# Substitutions in a minibinder against a cyanobacterial UPF0175 protein

The target is a UPF0175 family protein from Cyanobacteriota, and the sequence used here may be one domain of it. Its binding site combines an exposed β-strand with neighboring helices and loops.

Target sequence: MTMQLIIPDPVLEALRIPNQQVEQELLKELAIALYDREMLPFSKAAELAQMDKQEFSRIAAHRDISRRCTVTDVNGHPVYTCSE

Starting 93-residue minibinder: SEILLVTIKIGEKIIRVPQSLEDLRRLVKRKGRDTLTLLFDITFNHNGEIVEAIVAVRLRLNKDGSFDVISVESSMIKGPKEELPVTVTVEAV

Modelled complex:
Amino acid sequence: MTMQLIIPDPVLEALRIPNQQVEQELLKELAIALYDREMLPFSKAAELAQMDKQEFSRIAAHRDISRRCTVTDVNGHPVYTCSE
Amino acid sequence: SEILLVTIKIGEKIIRVPQSLEDLRRLVKRKGRDTLTLLFDITFNHNGEIVEAIVAVRLRLNKDGSFDVISVESSMIKGPKEELPVTVTVEAV
């Protein structure tokens, strides 16, 4: 079964999201929230966000990231940079 | 002071990234939860080809102050189409 959500016009007008991006941004936010709360498994959250697993993994991890580290090891000498 | 050594294996490549246990415990406390997520953006040479992988490691803080890995999510964003296997372990040093 399929479900539709109705967002009242005054609420839509208050959103700080470009109109052409509203649906995509809302689905992304909902999917991340449900995944973080363990209300959806990863594959179903990616499906809701209309993303493949690779893209959803990057978006979800970025949202809940406590620290990001960049590691480069192309010449056998690894270099690490981590944010706070 | 104490170090948590995060070992990330991507295919045959082994990446070791030291983390301050004190810093990680502070970050978990700041979030008001007992878990935290570390994201690693890793670029390395695999058989003459440059590979980039994103590895998200979710840790849980135990009552004794140690950390356990509770999930690992990974994506190959540049490199061969075949997904390389990824495993992550942590140990206090």
């Amino acid at each position: 079964m399929t479900m539709q959500l109705i967002i009242p016009d005054p609420v839509l007008e208050a959103l700080r999201i470009p109109n052409q991006q509203v649906e995509q941004e809302l689905l992304k936010e909902l999917a991340i929230a449900l995944y973080d709360r363990e209300m959806l498994p990863f594959s179903k959250a990616a499906e809701l966000a209309q993303m493949d697993k690779q893209e959803f993994s990057r978006i979800a991890a970025h949202r809940d990231i406590s620290r990001r580290c960049t590691v480069t090891d192309v010449n056998g000498h690894p270099v690490y940079t981590c944010s706070e | 002071s104490e170090i948590l050594l995060v070992t990330i294996k991507i295919g045959e490549k082994i990446i070791r990234v030291p983390q301050s246990l004190e810093d990680l415990r502070r970050l978990v406390k700041r979030k008001g939860r007992d878990t935290l997520t570390l994201l690693f953006d890793i670029t390395f040479n695999h058989n003459g080809e440059i590979v980039e992988a994103i590895v998200a490691v979710r840790l849980r803080l135990n009552k004794d102050g140690s950390f356990d890995v509770i999930s690992v999510e990974s994506s190959m964003i540049k490199g061969p189409k075949e997904e390389l296997p990824v495993t992550v372990t942590v140990e206090a040093v």

In the starting design, the binder's third strand pairs with the target's backbone from Ser66 to Asp73, flanked by contacts from the binder's second strand and first helix. All structures and binding effects described here come from computation, so none is an experimental result.

Each step substitutes one or two binder residues in the parent sequence, meaning the best design so far, and compares the variant with that parent.

## Step 1: Ile15 to Leu

Changing Ile15 to Leu leaves predicted binding about the same. On the binder's second strand, isoleucine lies against target Val71 and Asp73, while leucine touches only Val71. Either hydrophobic isomer seems adequate to cover the valine, and the parent keeps Ile15.

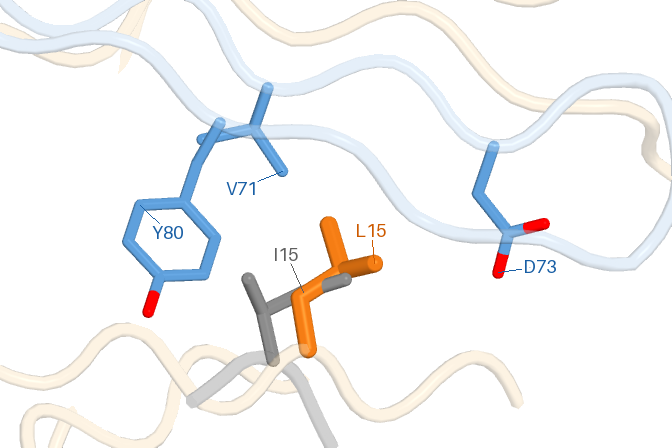
Binder Ile15 to Leu near target Val71, Asp73 and Tyr80, with the old side chain gray, the new one orange and target residues blue. In every panel, a dashed line is a polar contact in that particular model; some don't hold up in repeat predictions, and the text doesn't count them.

## Step 2: Asp41 to Asn

With Asp41 changed to Asn, the binder is predicted to bind more tightly. This third-strand residue gives up its salt bridge to target Arg68 but keeps its backbone hydrogen bonds to target Cys69 and Val71. The pose shifts, binder Arg30 replaces Lys31 as the salt-bridge partner of target Asp64, and binder Thr35 gains a hydrogen bond to target Glu38.

A small neutral amide may allow a better overall fit, which would show why one salt bridge cannot be judged in isolation. Asn41 is carried forward.

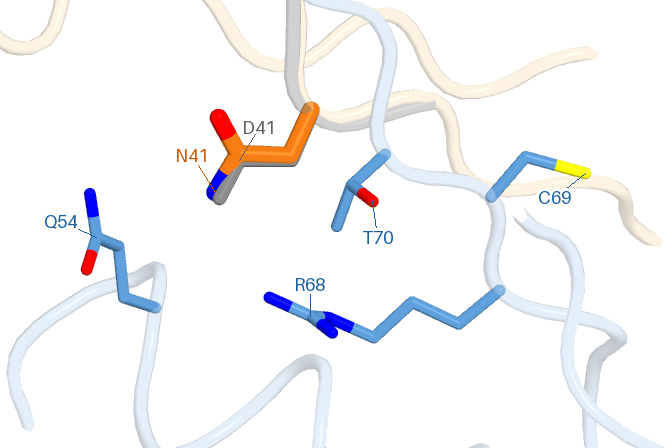
Binder Asp41 to Asn, with the two binders superimposed, near target Gln54, Arg68, Cys69 and Thr70.

## Step 3: Arg33 to Tyr

The Arg33 to Tyr variant scores far below the parent. From a binder loop, arginine forms a salt bridge with target Asp36 and a hydrogen bond to its backbone. Tyrosine lacks the positive charge, a plausible cause, but the variant cannot be placed reliably enough to read its contacts. Arg33 stays.

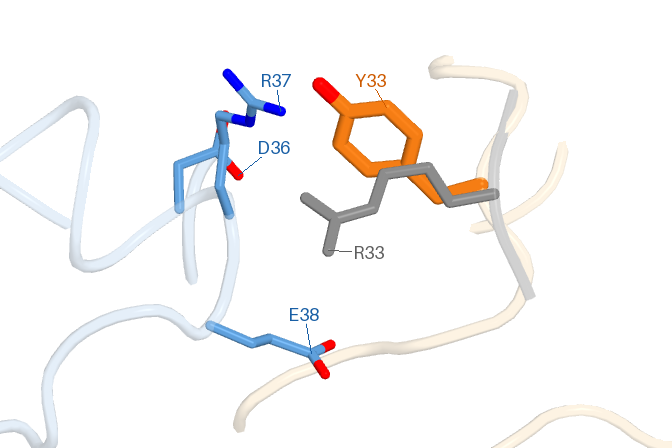
Binder Arg33 to Tyr, overlaid on the parent's pose, near target Asp36, Arg37 and Glu38.

## Step 4: Val17 to Leu

Replacing Val17 with Leu is predicted to weaken binding. Valine, on the second strand, rests against target Tyr80, and the longer leucine reaches target Val71 as well. Elsewhere, however, binder Arg33 and Thr35 lose hydrogen bonds to target Asp36 and Glu38. The extra bulk may disturb the binder's seating, and the parent retains Val17.

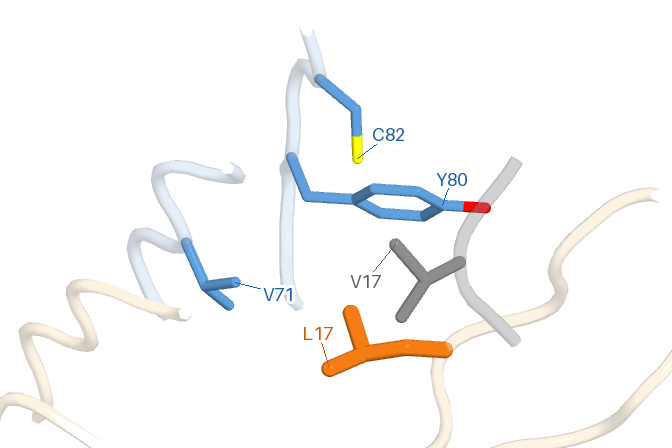
Binder Val17 to Leu near target Val71, Tyr80 and Cys82.

## Step 5: Leu39 to His and Phe44 to Trp

Together, Leu39 to His and Phe44 to Trp are predicted to stabilize the complex. Both lie on the third strand. Leu39 contacts target Phe42, Ser57 and Ser66. Histidine preserves these contacts and the strand pairing, reaches target Tyr35 and Arg68, and hydrogen bonds to Tyr35, Ser57 and Ser66. A polar ring plausibly suits this pocket of aromatic and hydroxyl groups.

At position 44, phenylalanine only grazes target Asp73 and Val74, whereas tryptophan rests on Asp73. Neither substitution is tested alone, so the gain belongs to the pair, and both enter the parent sequence.

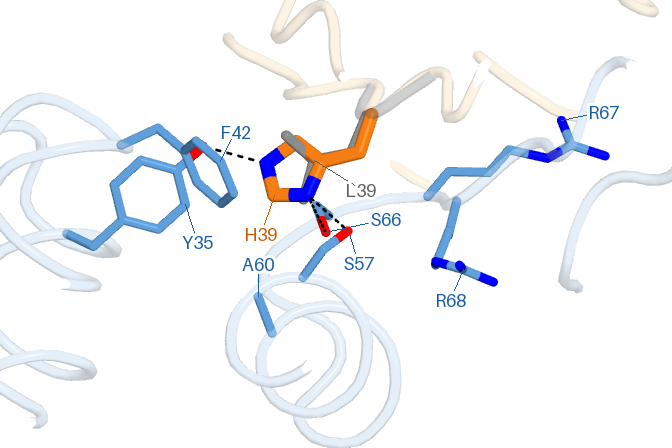
Binder Leu39 to His among target Tyr35, Phe42, Ser57, Ser66 and Arg68.

## Step 6: Thr35 to Tyr

Changing Thr35 to Tyr is predicted to destabilize the complex severely. Threonine, on the third strand, hydrogen bonds to target Glu38. Tyrosine also has a hydroxyl but holds it much farther out on a bulky ring, which may not fit. No dependable pose emerges to check this idea, and Thr35 remains.

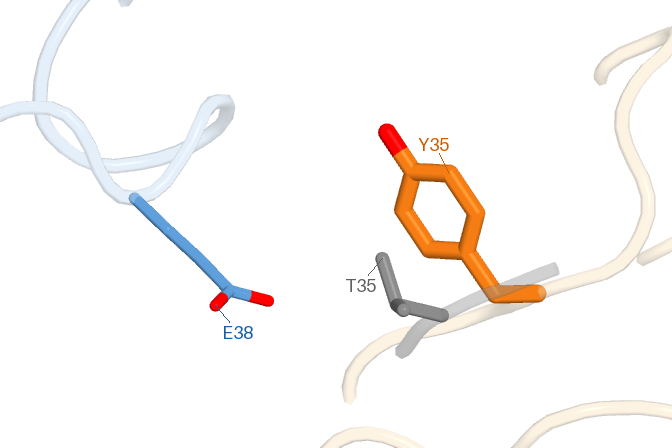
Binder Thr35 to Tyr beside target Glu38.

## Step 7: Arg58 to Gln

The binder with Arg58 changed to Gln scores far below its parent. This fourth-strand arginine lies against target Glu38 and forms a salt bridge with it. The shorter, neutral glutamine cannot supply that charge pairing, which may explain the drop, although the variant's placement is uncertain. The binder keeps Arg58.

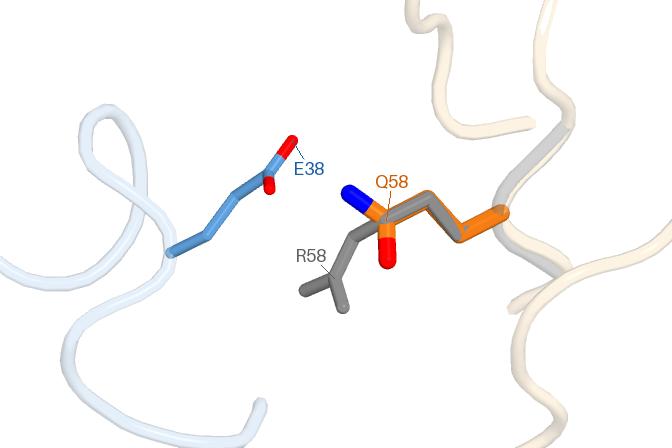
Binder Arg58 to Gln, overlaid on the parent's pose, beside target Glu38.

## Step 8: Gln19 to Tyr

Substituting Gln19 with Tyr gives a variant that scores above the parent. This second-strand position trades a hydrogen bond to target Arg67 for packing against target Cys69. Binder Arg16 also gains a backbone hydrogen bond to target Tyr80, and binder Arg58 gains a hydrogen bond to the backbone of target Tyr35. Covering a fairly nonpolar cysteine with a ring may be worth more than the original polar contact. Tyr19 is carried forward.

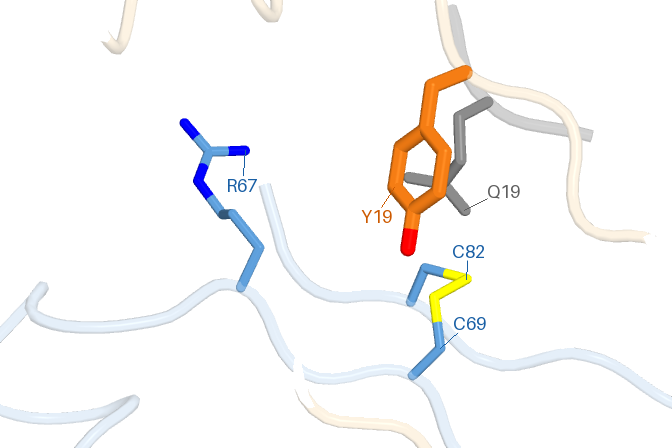
Binder Gln19 to Tyr near target Arg67, Cys69 and Cys82.

## Step 9: Glu73 to Leu

With Glu73 changed to Leu, the design is predicted to bind much more weakly. Glutamate, on the binder's fifth strand, lies against target Phe42 and hydrogen bonds to the backbone of Phe42 and Ser43 and to the Ser43 side chain. Carboxylates often cap the start of a helix in this way, which leucine cannot do. That is a likely explanation, though the variant has no trustworthy pose. Glu73 stays.

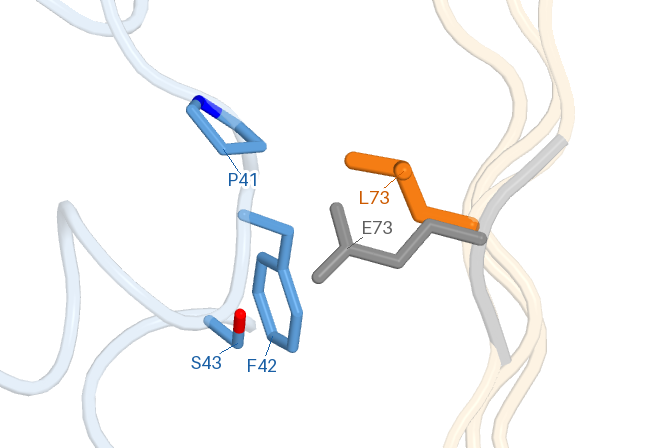
Binder Glu73 to Leu, overlaid on the parent's pose, near target Pro41, Phe42 and Ser43.

## Step 10: Asn41 to Arg

Asn41 to Arg is predicted to destabilize the complex greatly. Arginine keeps the strand pairing and adds a hydrogen bond to target Gln54, but it brings a positive charge close to the target's own Arg58 and Arg68. Repulsion and crowding probably outweigh the new bond. Both charges have now scored below neutral Asn41, which is retained.

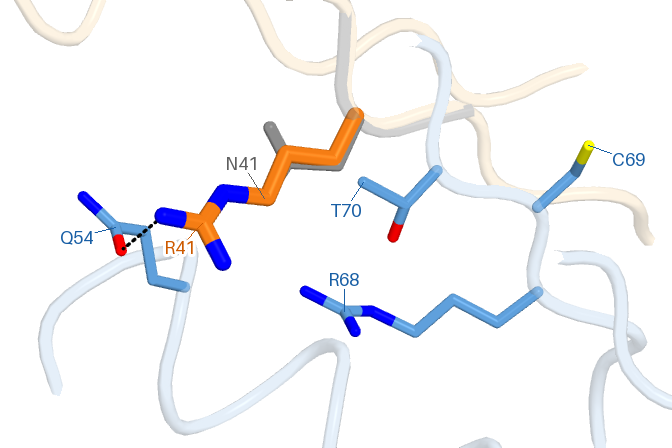
Binder Asn41 to Arg near target Gln54, Arg68, Cys69 and Thr70.

## Step 11: Arg33 to Phe

Replacing Arg33 with Phe puts the variant far below the parent in score. The ring lies against target Asp36 and Arg37, but both the salt bridge and the hydrogen bond to Asp36 disappear. Binder Lys31 also loses its hydrogen bond to the backbone of target Asp64. Aromatic packing appears to be a poor replacement for charge here, so Arg33 remains.

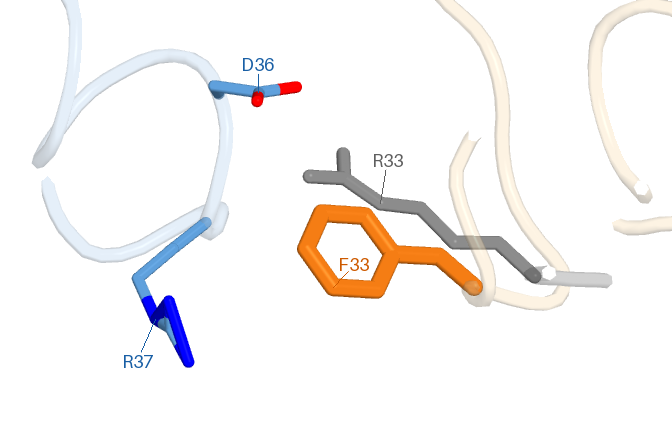
Binder Arg33 to Phe near target Asp36 and Arg37.

## Step 12: Arg33 to Met and Ile42 to Tyr

The combination of Arg33 to Met and Ile42 to Tyr is predicted to bind far more weakly. Methionine touches target Arg37 and Glu38 in place of arginine's bonds to Asp36. On the third strand, Tyr42 contacts target Val71 just as isoleucine does. The drop matches the other losses of Arg33, but a contribution from Tyr42 cannot be excluded. Neither is adopted.

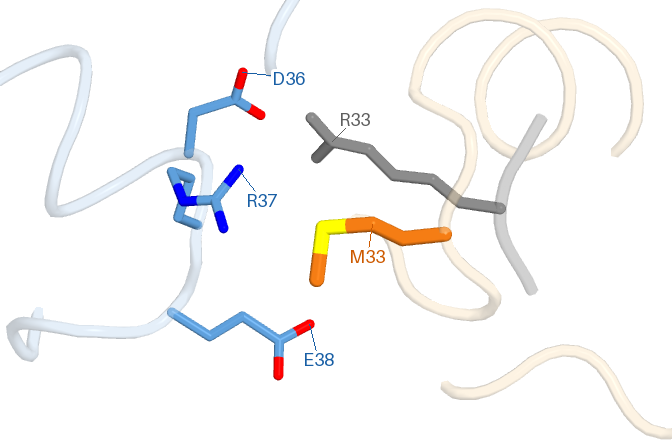
Binder Arg33 to Met near target Asp36, Arg37 and Glu38.

## Step 13: Asn41 to Phe and Ser75 to Asp

Changing Asn41 to Phe along with Ser75 to Asp scores far below the parent. Phenylalanine maintains the strand pairing and adds contacts with target Ala60 and Arg68. On the fifth strand, Asp75 turns serine's hydrogen bond with target Lys53 into a salt bridge and touches target Phe42.

Despite these gains, binder Arg58 loses its salt bridge to target Glu38. Bulk at position 41 may be unwelcome, as with arginine, but the two substitutions cannot be separated. Both are discarded.

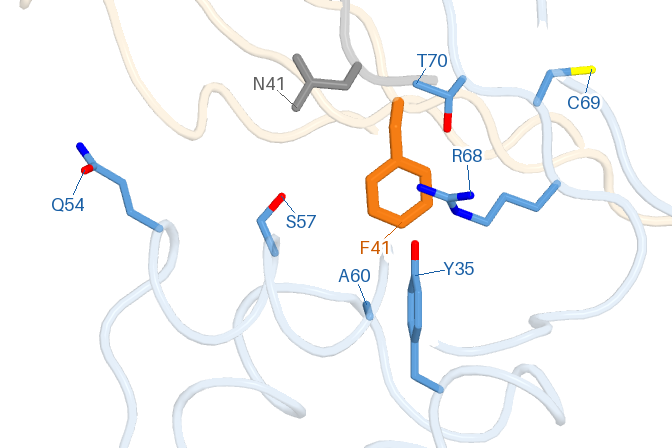
Binder Asn41 to Phe near target Gln54, Ser57, Ala60 and Arg68.

## Step 14: Leu27 to Phe

Leu27 to Phe scores about level with the parent. From the binder's first helix, leucine touches target Arg67, and phenylalanine extends that contact to target Asp64 and Ser66. This polar surface probably offers little reward for a larger hydrophobic group. Leu27 stays.

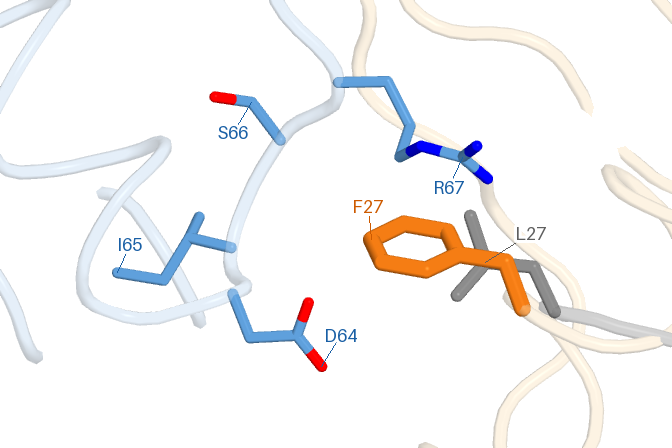
Binder Leu27 to Phe near target Asp64, Ile65, Ser66 and Arg67.

## Step 15: Arg16 to Met

Predicted binding is essentially unchanged when Arg16 becomes Met. This second-strand residue hydrogen bonds to target Tyr80 through its own backbone, and methionine does the same. The side chain's charge seems to matter little, and the parent keeps Arg16.

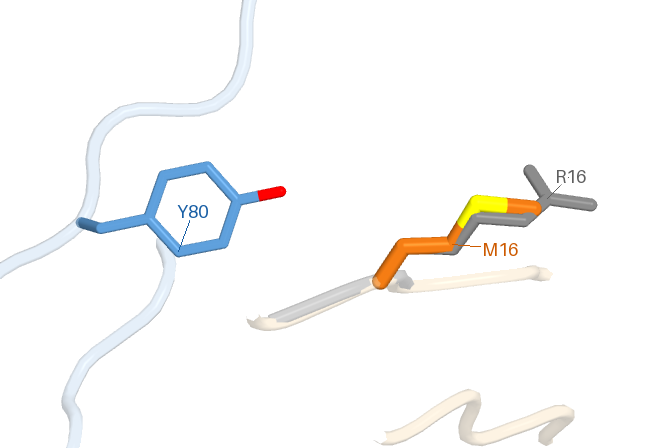
Binder Arg16 to Met near target Tyr80.

## Step 16: Arg16 to His

The Arg16 to His variant scores much like the parent. The backbone bond to target Tyr80 persists, again suggesting a tolerant position. Binder Arg58 loses its salt bridge to target Glu38 without a clear penalty, so that bridge alone may not explain the value of Arg58. Histidine is not adopted.

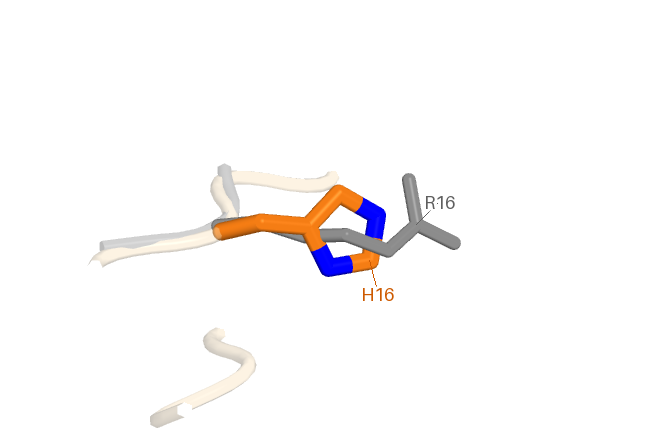
Binder Arg16 to His, with no target residue close enough to be drawn.

## Step 17: Tyr19 to Ile and His39 to Asp

Pairing Tyr19 to Ile with His39 to Asp is predicted to destabilize the complex. Isoleucine touches target Cys82 instead of Cys69, and binder Arg16 loses its bond to target Tyr80. Aspartate preserves the strand pairing and hydrogen bonds to target Tyr35 and Ser66, but loses histidine's bond to Ser57 and its broad packing in the pocket. Removing either ring could account for the decline, and the parent keeps both.

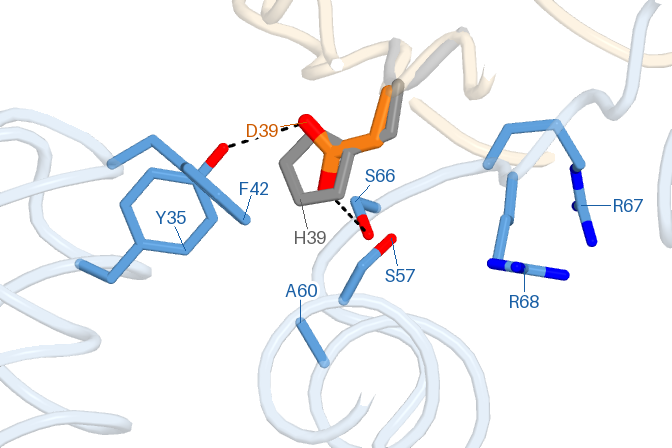
Binder His39 to Asp among target Tyr35, Phe42, Ser57, Ser66 and Arg68.

## Step 18: Arg33 to Glu

With Arg33 changed to Glu, the binder is predicted to bind much more weakly. Glutamate makes no lasting contact with the target, as might be expected of a negative charge facing target Asp36. Binder Arg30 and Lys31 also lose their bonds to target Asp64, and new contacts elsewhere do not appear to compensate. Arg33 is retained.

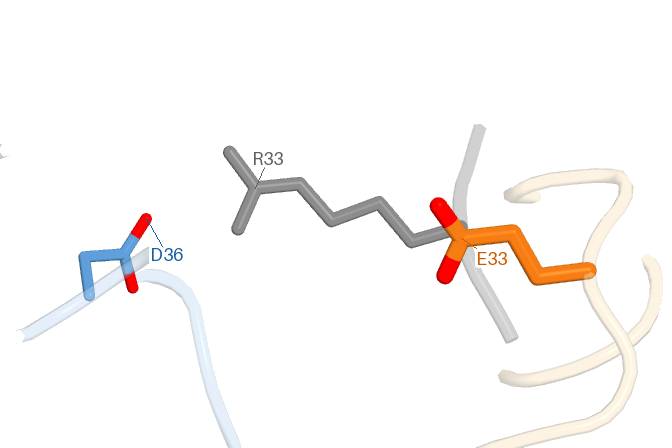
Binder Arg33 to Glu near target Asp36.

## The resulting design

The best design is the parent established in step 8, carrying Gln19 to Tyr, Leu39 to His, Asp41 to Asn and Phe44 to Trp. It scores far above the starting design, and its interface is predicted with confidence. Trp44 makes no steady target contact in this model, leaving its contribution unclear.

Final sequence: SEILLVTIKIGEKIIRVPYSLEDLRRLVKRKGRDTLTLHFNITWNHNGEIVEAIVAVRLRLNKDGSFDVISVESSMIKGPKEELPVTVTVEAV

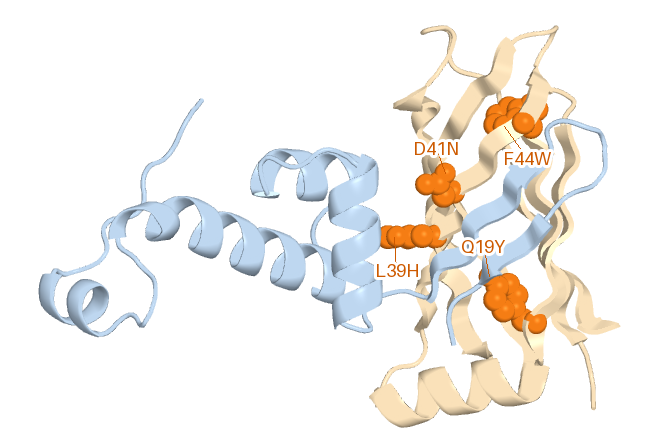
The final complex, with the target pale blue, the binder pale orange and the side chains that differ from the start as orange spheres.

## What the target wants from a binder

The predictions favor a binder strand that pairs with target Arg67, Cys69, Val71 and Asp73. Along it, a small neutral amide is preferred at binder position 41. A polar ring at binder position 39 appears to suit the pocket around target Tyr35, Phe42 and Ser57, although it was tested only alongside another substitution. On the second strand, the models favor tyrosine at 19 over target Cys69 and compact valine at 17 against target Tyr80.

Polar anchors surround this core. Binder Arg33 meets target Asp36, binder Thr35 and Arg58 meet target Glu38, and binder Glu73 caps the target backbone at Phe42 and Ser43. Binder positions 15, 16 and 27 tolerate the substitutions tried but show no clear gain.

The predictions argue against removing the positive charge at binder position 33 or 58, adding bulk at 35, making 73 hydrophobic, or placing a large or charged side chain at 41. Extra contacts tend to bring little when they come at the expense of these anchors.